A glutamate on a beta strand, flanked by other acidic residues, marked the binding site on the [ribosomal protein bS18]-alanine N-acetyltransferase of Vagococcus penaei. Our binder was an antibody Fv, numbered here sequentially along each chain.

The target: MRLAVDLFDLSQSAFLASGSPWTESQFTESFANHQLFYILFYDEQSVVQGYICCQWVLDEAELLLIAVHPELRGQSIASRLIQQAREYLMKQKVIQFYLEVRASNQSAQMVYLKNQFQIVGERKNYYHQPKETAIIMATKLQEE

The starting binder: VH: DVQLQESGPGLVKPSQSLSLTCTVTGYSITYKSSWNWIRQFPGNELEWMGYIDYDGDISYNPSLKSRISITRDTSKNQFFLQLNPVTTEDTATYYCARTFFHGLGFKYWGQGTLVTVSA VL: DIKMTQSPSLMSASPGEKVTMTCSASSSVIAVYWYQQKPRSSPKPWIYLTSNLASGVPARFSGSGSGTSYSLTISSMEAEDAATYYCQQGDDGIYTFGAGTKLEIK

In silico complex, binder last:
Amino acid sequence: MRLAVDLFDLSQSAFLASGSPWTESQFTESFANHQLFYILFYDEQSVVQGYICCQWVLDEAELLLIAVHPELRGQSIASRLIQQAREYLMKQKVIQFYLEVRASNQSAQMVYLKNQFQIVGERKNYYHQPKETAIIMATKLQEE
Amino acid sequence: DVQLQESGPGLVKPSQSLSLTCTVTGYSITYKSSWNWIRQFPGNELEWMGYIDYDGDISYNPSLKSRISITRDTSKNQFFLQLNPVTTEDTATYYCARTFFHGLGFKYWGQGTLVTVSA
Amino acid sequence: DIKMTQSPSLMSASPGEKVTMTCSASSSVIAVYWYQQKPRSSPKPWIYLTSNLASGVPARFSGSGSGTSYSLTISSMEAEDAATYYCQQGDDGIYTFGAGTKLEIK
């Protein structure tokens, strides 16, 4: 599927040190998963330059992946994607929106803090290669 | 609605095996979260025993590691506890529970089943 | 393992009184979880992520704290609040519970 290739290529660029967290086939499989949704950012040539992928079930959601092409960083694209995801999830009656992020990834944590996420926990030795603590963040989307 | 229901024998003899089933409805055990066994002793103390995760990964309380096994059958949407061998100190009410998405606390609990270990 | 110590083990309150119970962790945690349990019933999620009320929990309940010190507060006791309350932490992927605070109505 062309979109899966485009997301994989973007992710290779966006996560240069580690590469894409998902393979091309995992992106393809994700489109058949009814619990996942994407919001995409396209440039003027209709090329995907950013995305967010979230999972939701019942009243809970998780941010699985977010990527913005490195050349477009600093233009608030990640924040726009997060706010669009929040709006979608609120319409679905989701209450809590979670994510995990490496403790060392302070740049991403700052973006999440600016977008109403708070640190709510940690899981030691959650990440591998290298082994690292995950910071658990959450934002409450609405009251019950 | 998400529902968890424990089932299995209520009486087990010492030195034998305790086996319990948790049947889950309204949510697939392959969806995000972990699937846990928690027990409550007659003095009301709660003890987390272990889990099997949505992708099949297992974690056990170190105090039970030599005696506990948690498995699942995704086609029946069930997961299982086996504790072997048991002593009278294993007499407790056994709960199955699902965590919140973040994995740090328990959002859904079964009704519990009392297991008495007695000669 | 992080030990959770609850205080008091037993307390009573009259209708309308403010109730506060505490939960102390043996080392720093970021959030705690509270459960309400009535006789012959399973524990029910009551407060999650330290301060969020679970579904159906009356607004008179609140949770607070950080580090090693956490509390559950009932602003005005009602008879239905008589129960045992457990706190819990889940950092490190090993879950531990306090011994509970039994709250009785006078």
């Amino acid at each position: 599927m062309r979109l899966a290739v485009d997301l994989f290529d973007l992710s290779q660029s966006a996560f240069l040190a580690s590469g894409s967290p998902w393979t091309e086939s995992q992106f393809t499989e994700s489109f058949a998963n009814h619990q996942l949704f994407y919001i995409l950012f396209y440039d003027e040539q209709s090329v995907v330059q950013g995305y967010i992928c979230c999972q939701w079930v019942l009243d809970e959601a998780e941010l699985l992946l977010i990527a913005v092409h490195p050349e477009l960083r600093g233009q608030s694209i990640a924040s726009r994607l997060i706010q669009q995801a929040r709006e979608y999830l609120m319409k679905q009656k989701v209450i809590q929106f979670y994510l995990e992020v490496r403790a060392s990834n302070q740049s991403a944590q700052m973006v999440y803090l600016k977008n109403q996420f708070q640190i709510v926990g940690e899981r030691k030795n959650y990440y591998h290669q290298p082994k690292e603590t995950a910071i658990i963040m959450a934002t409450k989307l609405q009251e019950e | 609605d998400v529902q968890l229901q424990e089932s299995g024998p209520g009486l087990v003899k010492p030195s034998q095996s305790l086996s319990l089933t948790c049947t889950v409805t309204g949510y697939s055990i392959t969806y995000k979260s972990s699937w846990n066994w928690i027990r409550q002793f007659p003095g009301n103390e709660l003890e987390w025993m272990g889990y099997i995760d949505y992708d099949g990964d297992i974690s056990y309380n170190p105090s039970l590691k030599s005696r506990i096994s948690i498995t699942r059958d995704t086609s029946k949407n069930q997961f299982f506890l086996q504790l072997n061998p048991v002593t009278t100190e294993d007499t407790a009410t056994y709960y199955c529970a699902r965590t919140f998405f973040h994995g740090l606390g328990f959002k859904y609990w079964g009704q519990g089943t009392l297991v008495t270990v007695s000669a | 393992d992080i030990k959770m110590t609850q205080s008091p083990s037993l307390m009573s309150a009259s209708p309308g009184e403010k109730v506060t119970m505490t939960c102390s962790a043996s080392s720093s945690v970021i959030a705690v979880y509270w459960y309400q349990q009535k006789p012959r019933s399973s524990p029910k999620p009551w407060i999650y992520l330290t301060s969020n009320l679970a579904s159906g929990v009356p607004a008179r309940f609140s949770g607070s704290g950080s580090g090693t010190s956490y509390s559950l507060t009932i602003s005005s006791m009602e008879a239905e609040d008589a129960a045992t309350y457990y706190c819990q932490q889940g950092d490190d992927g090993i879950y531990t519970f306090g011994a509970g605070t039994k709250l009785e109505i006078k």

That glutamate was E60, and it formed salt bridges with heavy-chain R98 and K107. Heavy-chain F101 lay against the target's V57, E60, A61, E62 and Y98, while the light chain covered the target's I119 to E122. Every structure and binding change you will meet was computed by a model, and none was measured.

## Light-chain G93D

The predicted outcome of light-chain G93D was no real change in binding. The CDR-L3 glycine had made no steady contact. The aspartate rested against the target's K124 and hydrogen-bonded to its backbone, but these additions brought no clear benefit, so the starting design remained the running best.

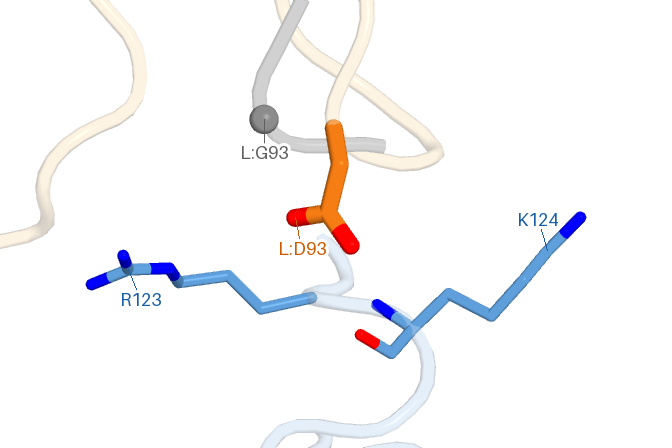
Light-chain G93D near target R123 and K124, with the old side chain gray, the new one orange and target residues blue. The close-ups each come from a single predicted structure, whose polar contacts are dashed; the description keeps to bonds found in a majority of the models.

## Heavy-chain K107H

Swapped into the running best, heavy-chain K107H severely impaired predicted binding. The CDR-H3 lysine had bridged the target's D59 and E60. Histidine, shorter and mostly uncharged, only leaned on target V57, and the pose shifted. This acidic pair seemed to need a positive charge with reach, and the lysine stayed.

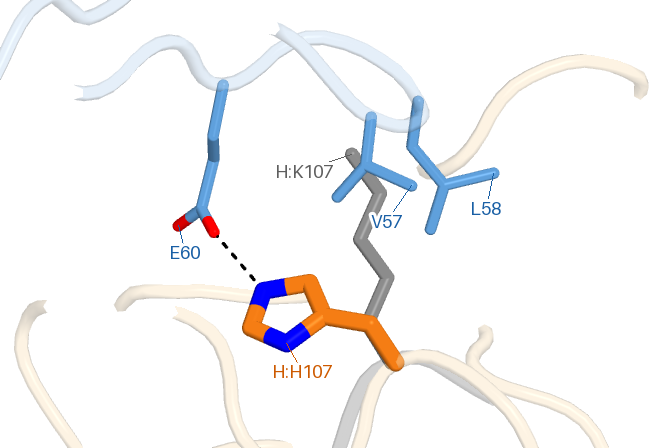
Heavy-chain K107H with target V57, L58 and E60, the old binder overlaid on the new pose.

## Heavy-chain F100I + light-chain S55N

The model suggested that heavy-chain F100I + light-chain S55N left affinity far lower than before. In CDR-H3, isoleucine grazed target E60, as phenylalanine had, but no longer brushed Y98. In CDR-L2, serine's hydrogen bond to target E144 disappeared, and asparagine merely skimmed D59. The pose moved, and heavy-chain F101 lost its backbone bond to target E60. Either substitution could have been responsible, and both were dropped.

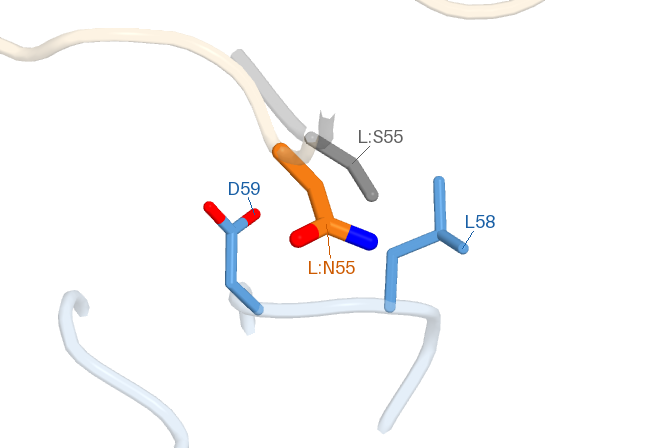
Light-chain S55N with target L58 and D59, the old binder overlaid on the new pose.

## Heavy-chain K107Y + light-chain L49Q

With heavy-chain K107Y + light-chain L49Q, predicted binding worsened greatly. The model could not place this variant reliably, so its contacts were unknown. It lacked both the lysine that had paired with target D59 and E60 and the CDR-L2 leucine that had covered target V120. Losing the charge again was a plausible cause, though the two effects could not be separated. Neither substitution was kept.

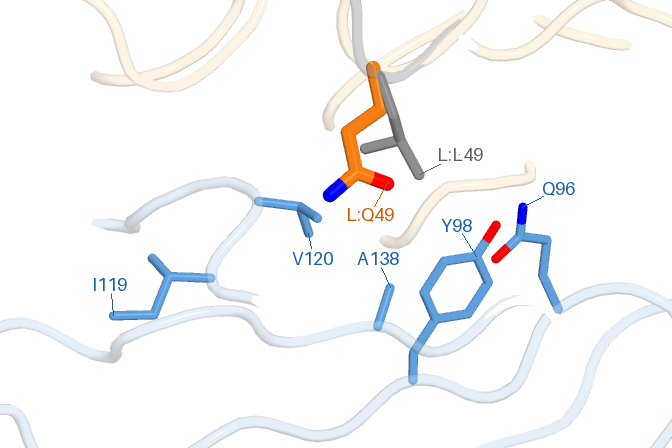
Light-chain L49Q, overlaid on the earlier design's pose, with target Q96, Y98, I119, V120 and A138.

## Heavy-chain F100Y + light-chain G93D

Variant heavy-chain F100Y + light-chain G93D was predicted to enhance affinity. Tyrosine, like phenylalanine, only brushed target E60 and Y98, and the aspartate just grazed R123. Nearby, however, heavy-chain H102 gained a hydrogen bond to target E62 and packing against E62 and E100. Since G93D alone had been neutral, the tyrosine may have helped settle CDR-H3, by itself or together with the aspartate. Both entered the running best.

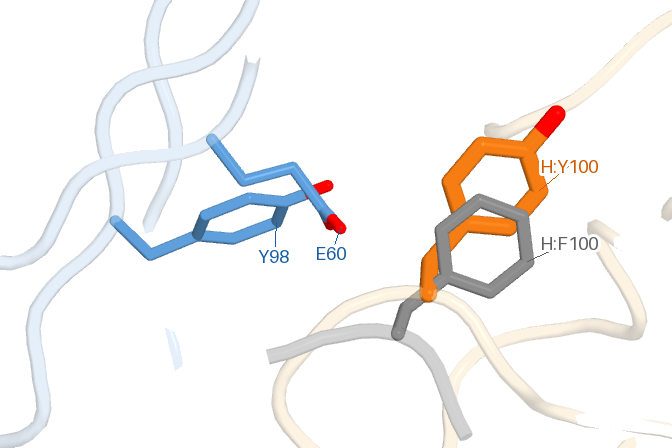
Heavy-chain F100Y beside target E60 and Y98.

## Heavy-chain Y31R

Heavy-chain Y31R sent predicted binding down against the running best. Arginine preserved this CDR-H1 position's hydrogen bond and packing with target Q35, but lost the contact with V57. Heavy-chain Y27 also left target L58, and heavy-chain H102 lost its bond to E62. A ring apparently suited this greasy patch better than a charge did, so tyrosine stayed.

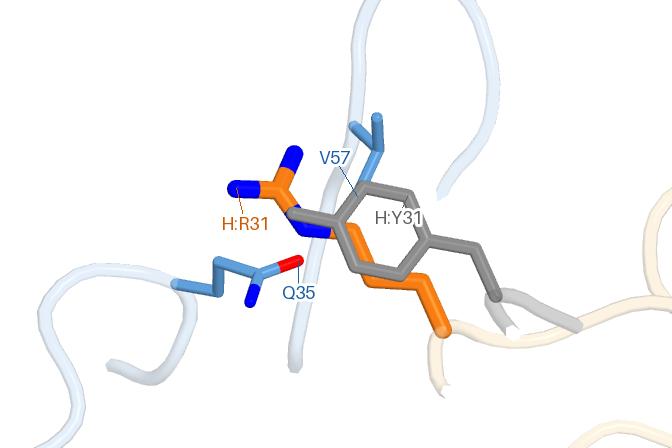
Heavy-chain Y31R beside target Q35 and V57.

## Heavy-chain S59D + H102A

The computed outcome of heavy-chain S59D + H102A was essentially unchanged binding. Position 59, in CDR-H2, had no steady contact either way. Alanine gave up histidine's hydrogen bonds to target E62 and E100 and its packing, making only a backbone bond to R123. The contacts did not explain why this cost so little. The pair was not adopted.

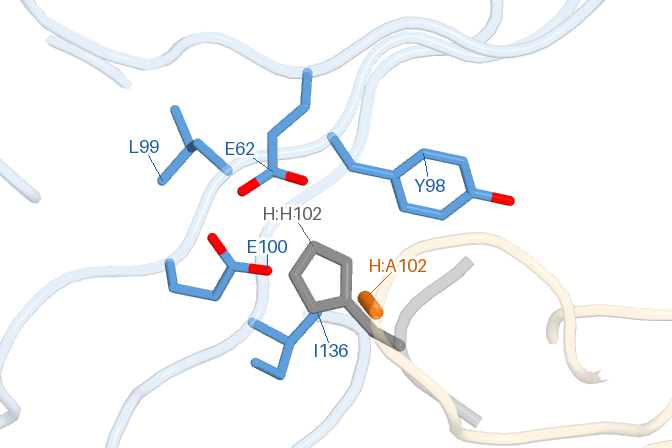
Heavy-chain H102A with target E62, Y98, L99, E100 and I136.

## Heavy-chain L104F

Placed in the running best, heavy-chain L104F did not appreciably alter predicted binding. The CDR-H3 leucine had touched target Y98, whereas phenylalanine reached G121, E122, R123 and I136. Meanwhile heavy-chain H102 lost its packing on target E100 and I136. The larger ring seemed to trade one set of contacts for another, and leucine was retained.

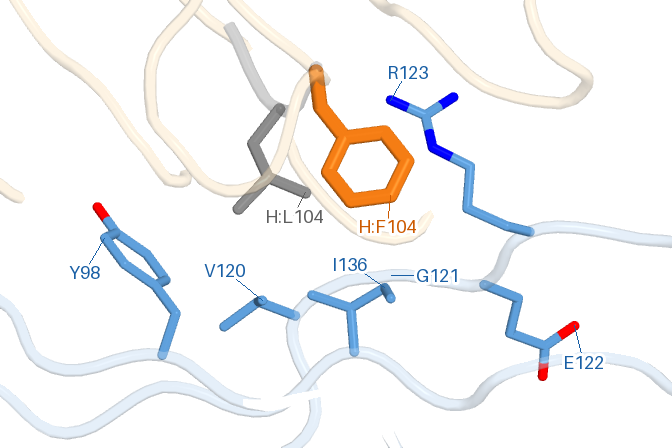
Heavy-chain L104F with target Y98, V120, G121, E122, R123 and I136.

## Heavy-chain H102Y

The model suggested that heavy-chain H102Y left affinity where it was. Tyrosine, another ring able to donate a hydrogen bond, kept histidine's bonds to target E62 and E100, and added packing on L99 and a backbone bond to R123. More contacts again brought no clear advantage, and histidine stayed.

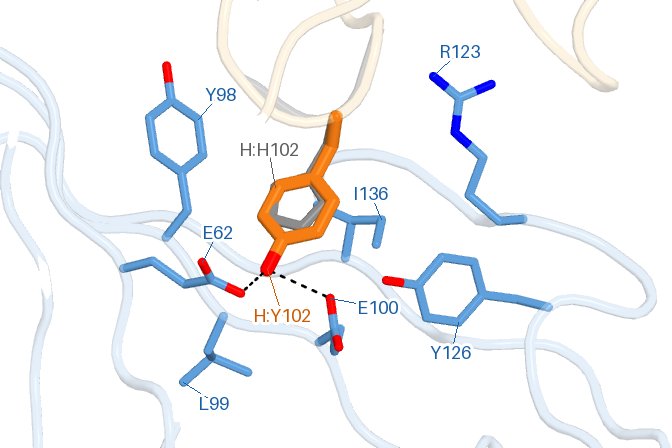
Heavy-chain H102Y with target E62, Y98, L99, E100, R123, Y126 and I136.

## Heavy-chain F101L

For heavy-chain F101L, predicted binding held. Phenylalanine had covered target E60, A61, E62 and Y98, with a backbone bond to E60. The smaller leucine touched only Y98 and E100 of the target. Heavy-chain Y100 now pressed against target E62 and Y98, perhaps compensating. The running best was unchanged.

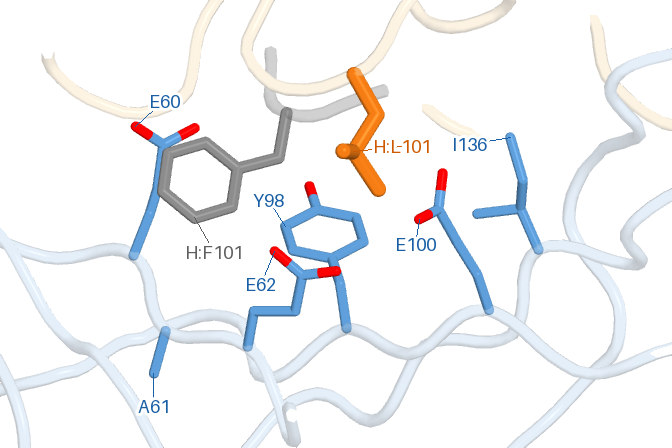
Heavy-chain F101L with target E60, A61, E62, Y98, E100 and I136.

## Light-chain A31V

Variant light-chain A31V came out as affinity-enhancing in the model. The CDR-L1 alanine had scarcely reached target V120, and valine sat against it, with no contact changes elsewhere. Two extra methyl groups probably closed a small hydrophobic gap. The valine joined the running best.

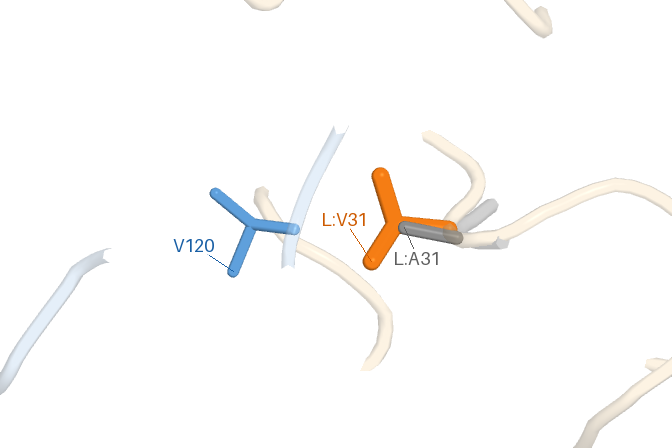
Light-chain A31V beside target V120.

## Heavy-chain R98A

Heavy-chain R98A left predicted binding flat against the running best. Alanine abandoned the salt bridge from the base of CDR-H3 to target E60, while heavy-chain F101 regained contact with V57. The bridge looked dispensable, perhaps because heavy-chain K107 still supplied a positive charge there. With nothing gained, arginine stayed.

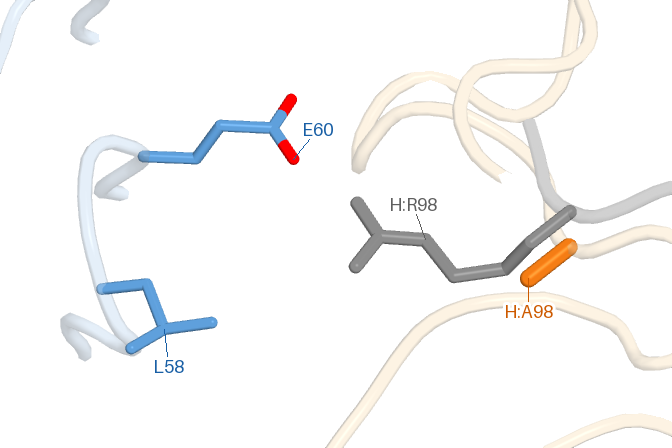
Heavy-chain R98A beside target L58 and E60.

## Light-chain L53Q

The predicted outcome of light-chain L53Q was no meaningful change in binding. Leucine and glutamine alike only skimmed target E144, so polarity at this CDR-L2 position seemed to matter little. The substitution was not carried forward.

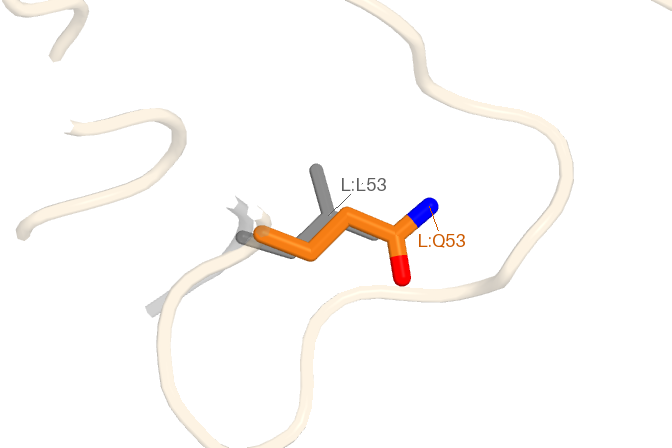
Light-chain L53Q, with no target residue close enough to be drawn.

## Light-chain A54I

Introduced into the running best, light-chain A54I impaired predicted binding. The CDR-L2 alanine had grazed target E144, while isoleucine made no steady contact, and heavy-chain Y31 came away from target Q35. These small changes hardly explained the loss, though the branched side chain may have disturbed its loop. Alanine was kept.

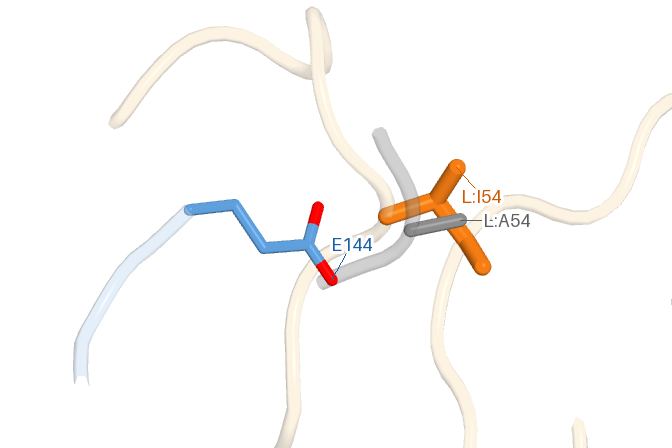
Light-chain A54I near target E144.

## Heavy-chain Y100D

The model suggested that heavy-chain Y100D left affinity lower than before. Where tyrosine had brushed target E60 and Y98, aspartate put a negative charge close to E60. Heavy-chain L104 also lost contact with target Y98, and heavy-chain Y31 with V57. Repulsion and the missing ring were both plausible causes, and tyrosine remained.

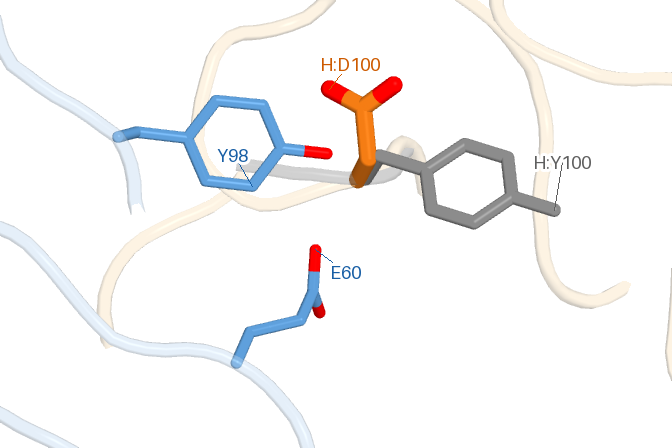
Heavy-chain Y100D beside target E60 and Y98.

## Light-chain V31E

With light-chain V31E, predicted binding worsened. Glutamate still touched target V120, but brought a carboxylate to a nonpolar spot, where shedding water was probably costly. Heavy-chain H102 loosened its hold on target E62 and E100, and new salt bridges elsewhere did not compensate. Valine stayed.

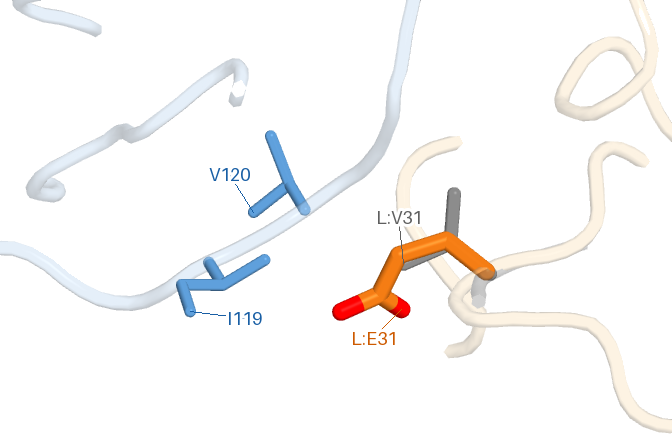
Light-chain V31E beside target I119 and V120.

## Heavy-chain F101W

Variant heavy-chain F101W was computed to enhance affinity. Tryptophan kept phenylalanine's contacts with target E60, A61, E62 and Y98, extended across Q55, W56 and V57, and added a second hydrogen bond to E60. Heavy-chain K32 also gained a bond to target Q55. The indole, broad and able to donate a hydrogen bond, appeared to suit this mixed greasy and acidic surface. This variant became the running best.

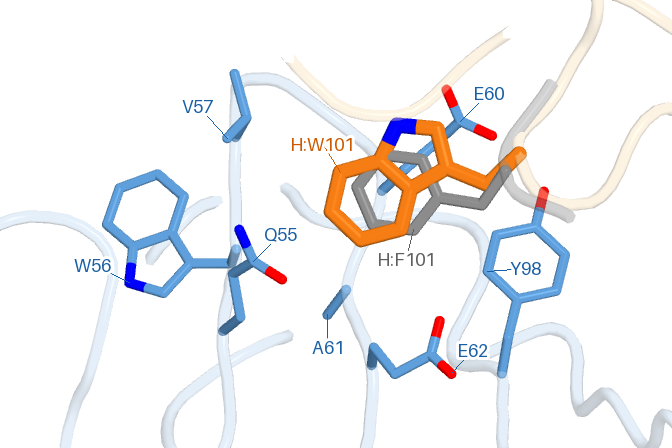
Heavy-chain F101W with target Q55, W56, V57, E60, A61, E62 and Y98.

## What the target favored

The best design overall carried heavy-chain F100Y + F101W and light-chain A31V + G93D. Its predicted binding was far better than the start's, and its interface was modelled with confidence.

Its sequence: VH: DVQLQESGPGLVKPSQSLSLTCTVTGYSITYKSSWNWIRQFPGNELEWMGYIDYDGDISYNPSLKSRISITRDTSKNQFFLQLNPVTTEDTATYYCARTYWHGLGFKYWGQGTLVTVSA VL: DIKMTQSPSLMSASPGEKVTMTCSASSSVIVVYWYQQKPRSSPKPWIYLTSNLASGVPARFSGSGSGTSYSLTISSMEAEDAATYYCQQGDDDIYTFGAGTKLEIK

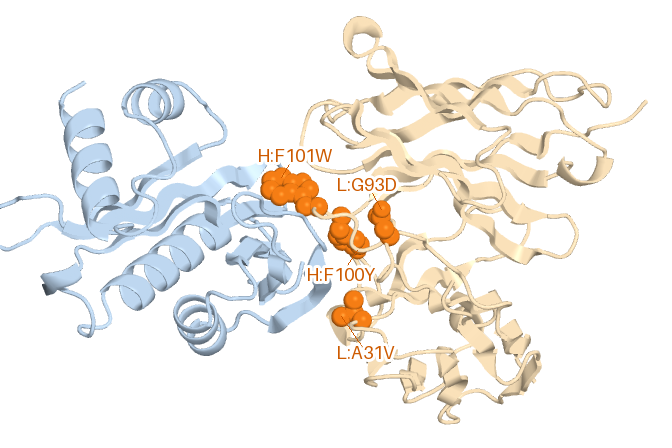
The whole final complex, with the target pale blue, the binder pale orange and side chains that differ from the start as orange spheres.

The predictions favored three main features: lysine at heavy-chain 107 facing target D59 and E60, tryptophan at heavy-chain 101 spanning the target's Q55 to E62 stretch and Y98, and a compact hydrophobe, valine, at light-chain 31 against target V120. They also favored tyrosine at heavy-chain 31, by target V57, and at heavy-chain 100, where it was adopted together with light-chain D93.

Heavy-chain 98, 102 and 104 and light-chain 53 tolerated the changes tried, so a busy position was not always a decisive one. What the predictions argued against was giving up the lysine at heavy-chain 107, placing an acid beside target E60, bringing charge to the nonpolar contacts at target V57 and V120, and putting a bulky isoleucine at light-chain 54.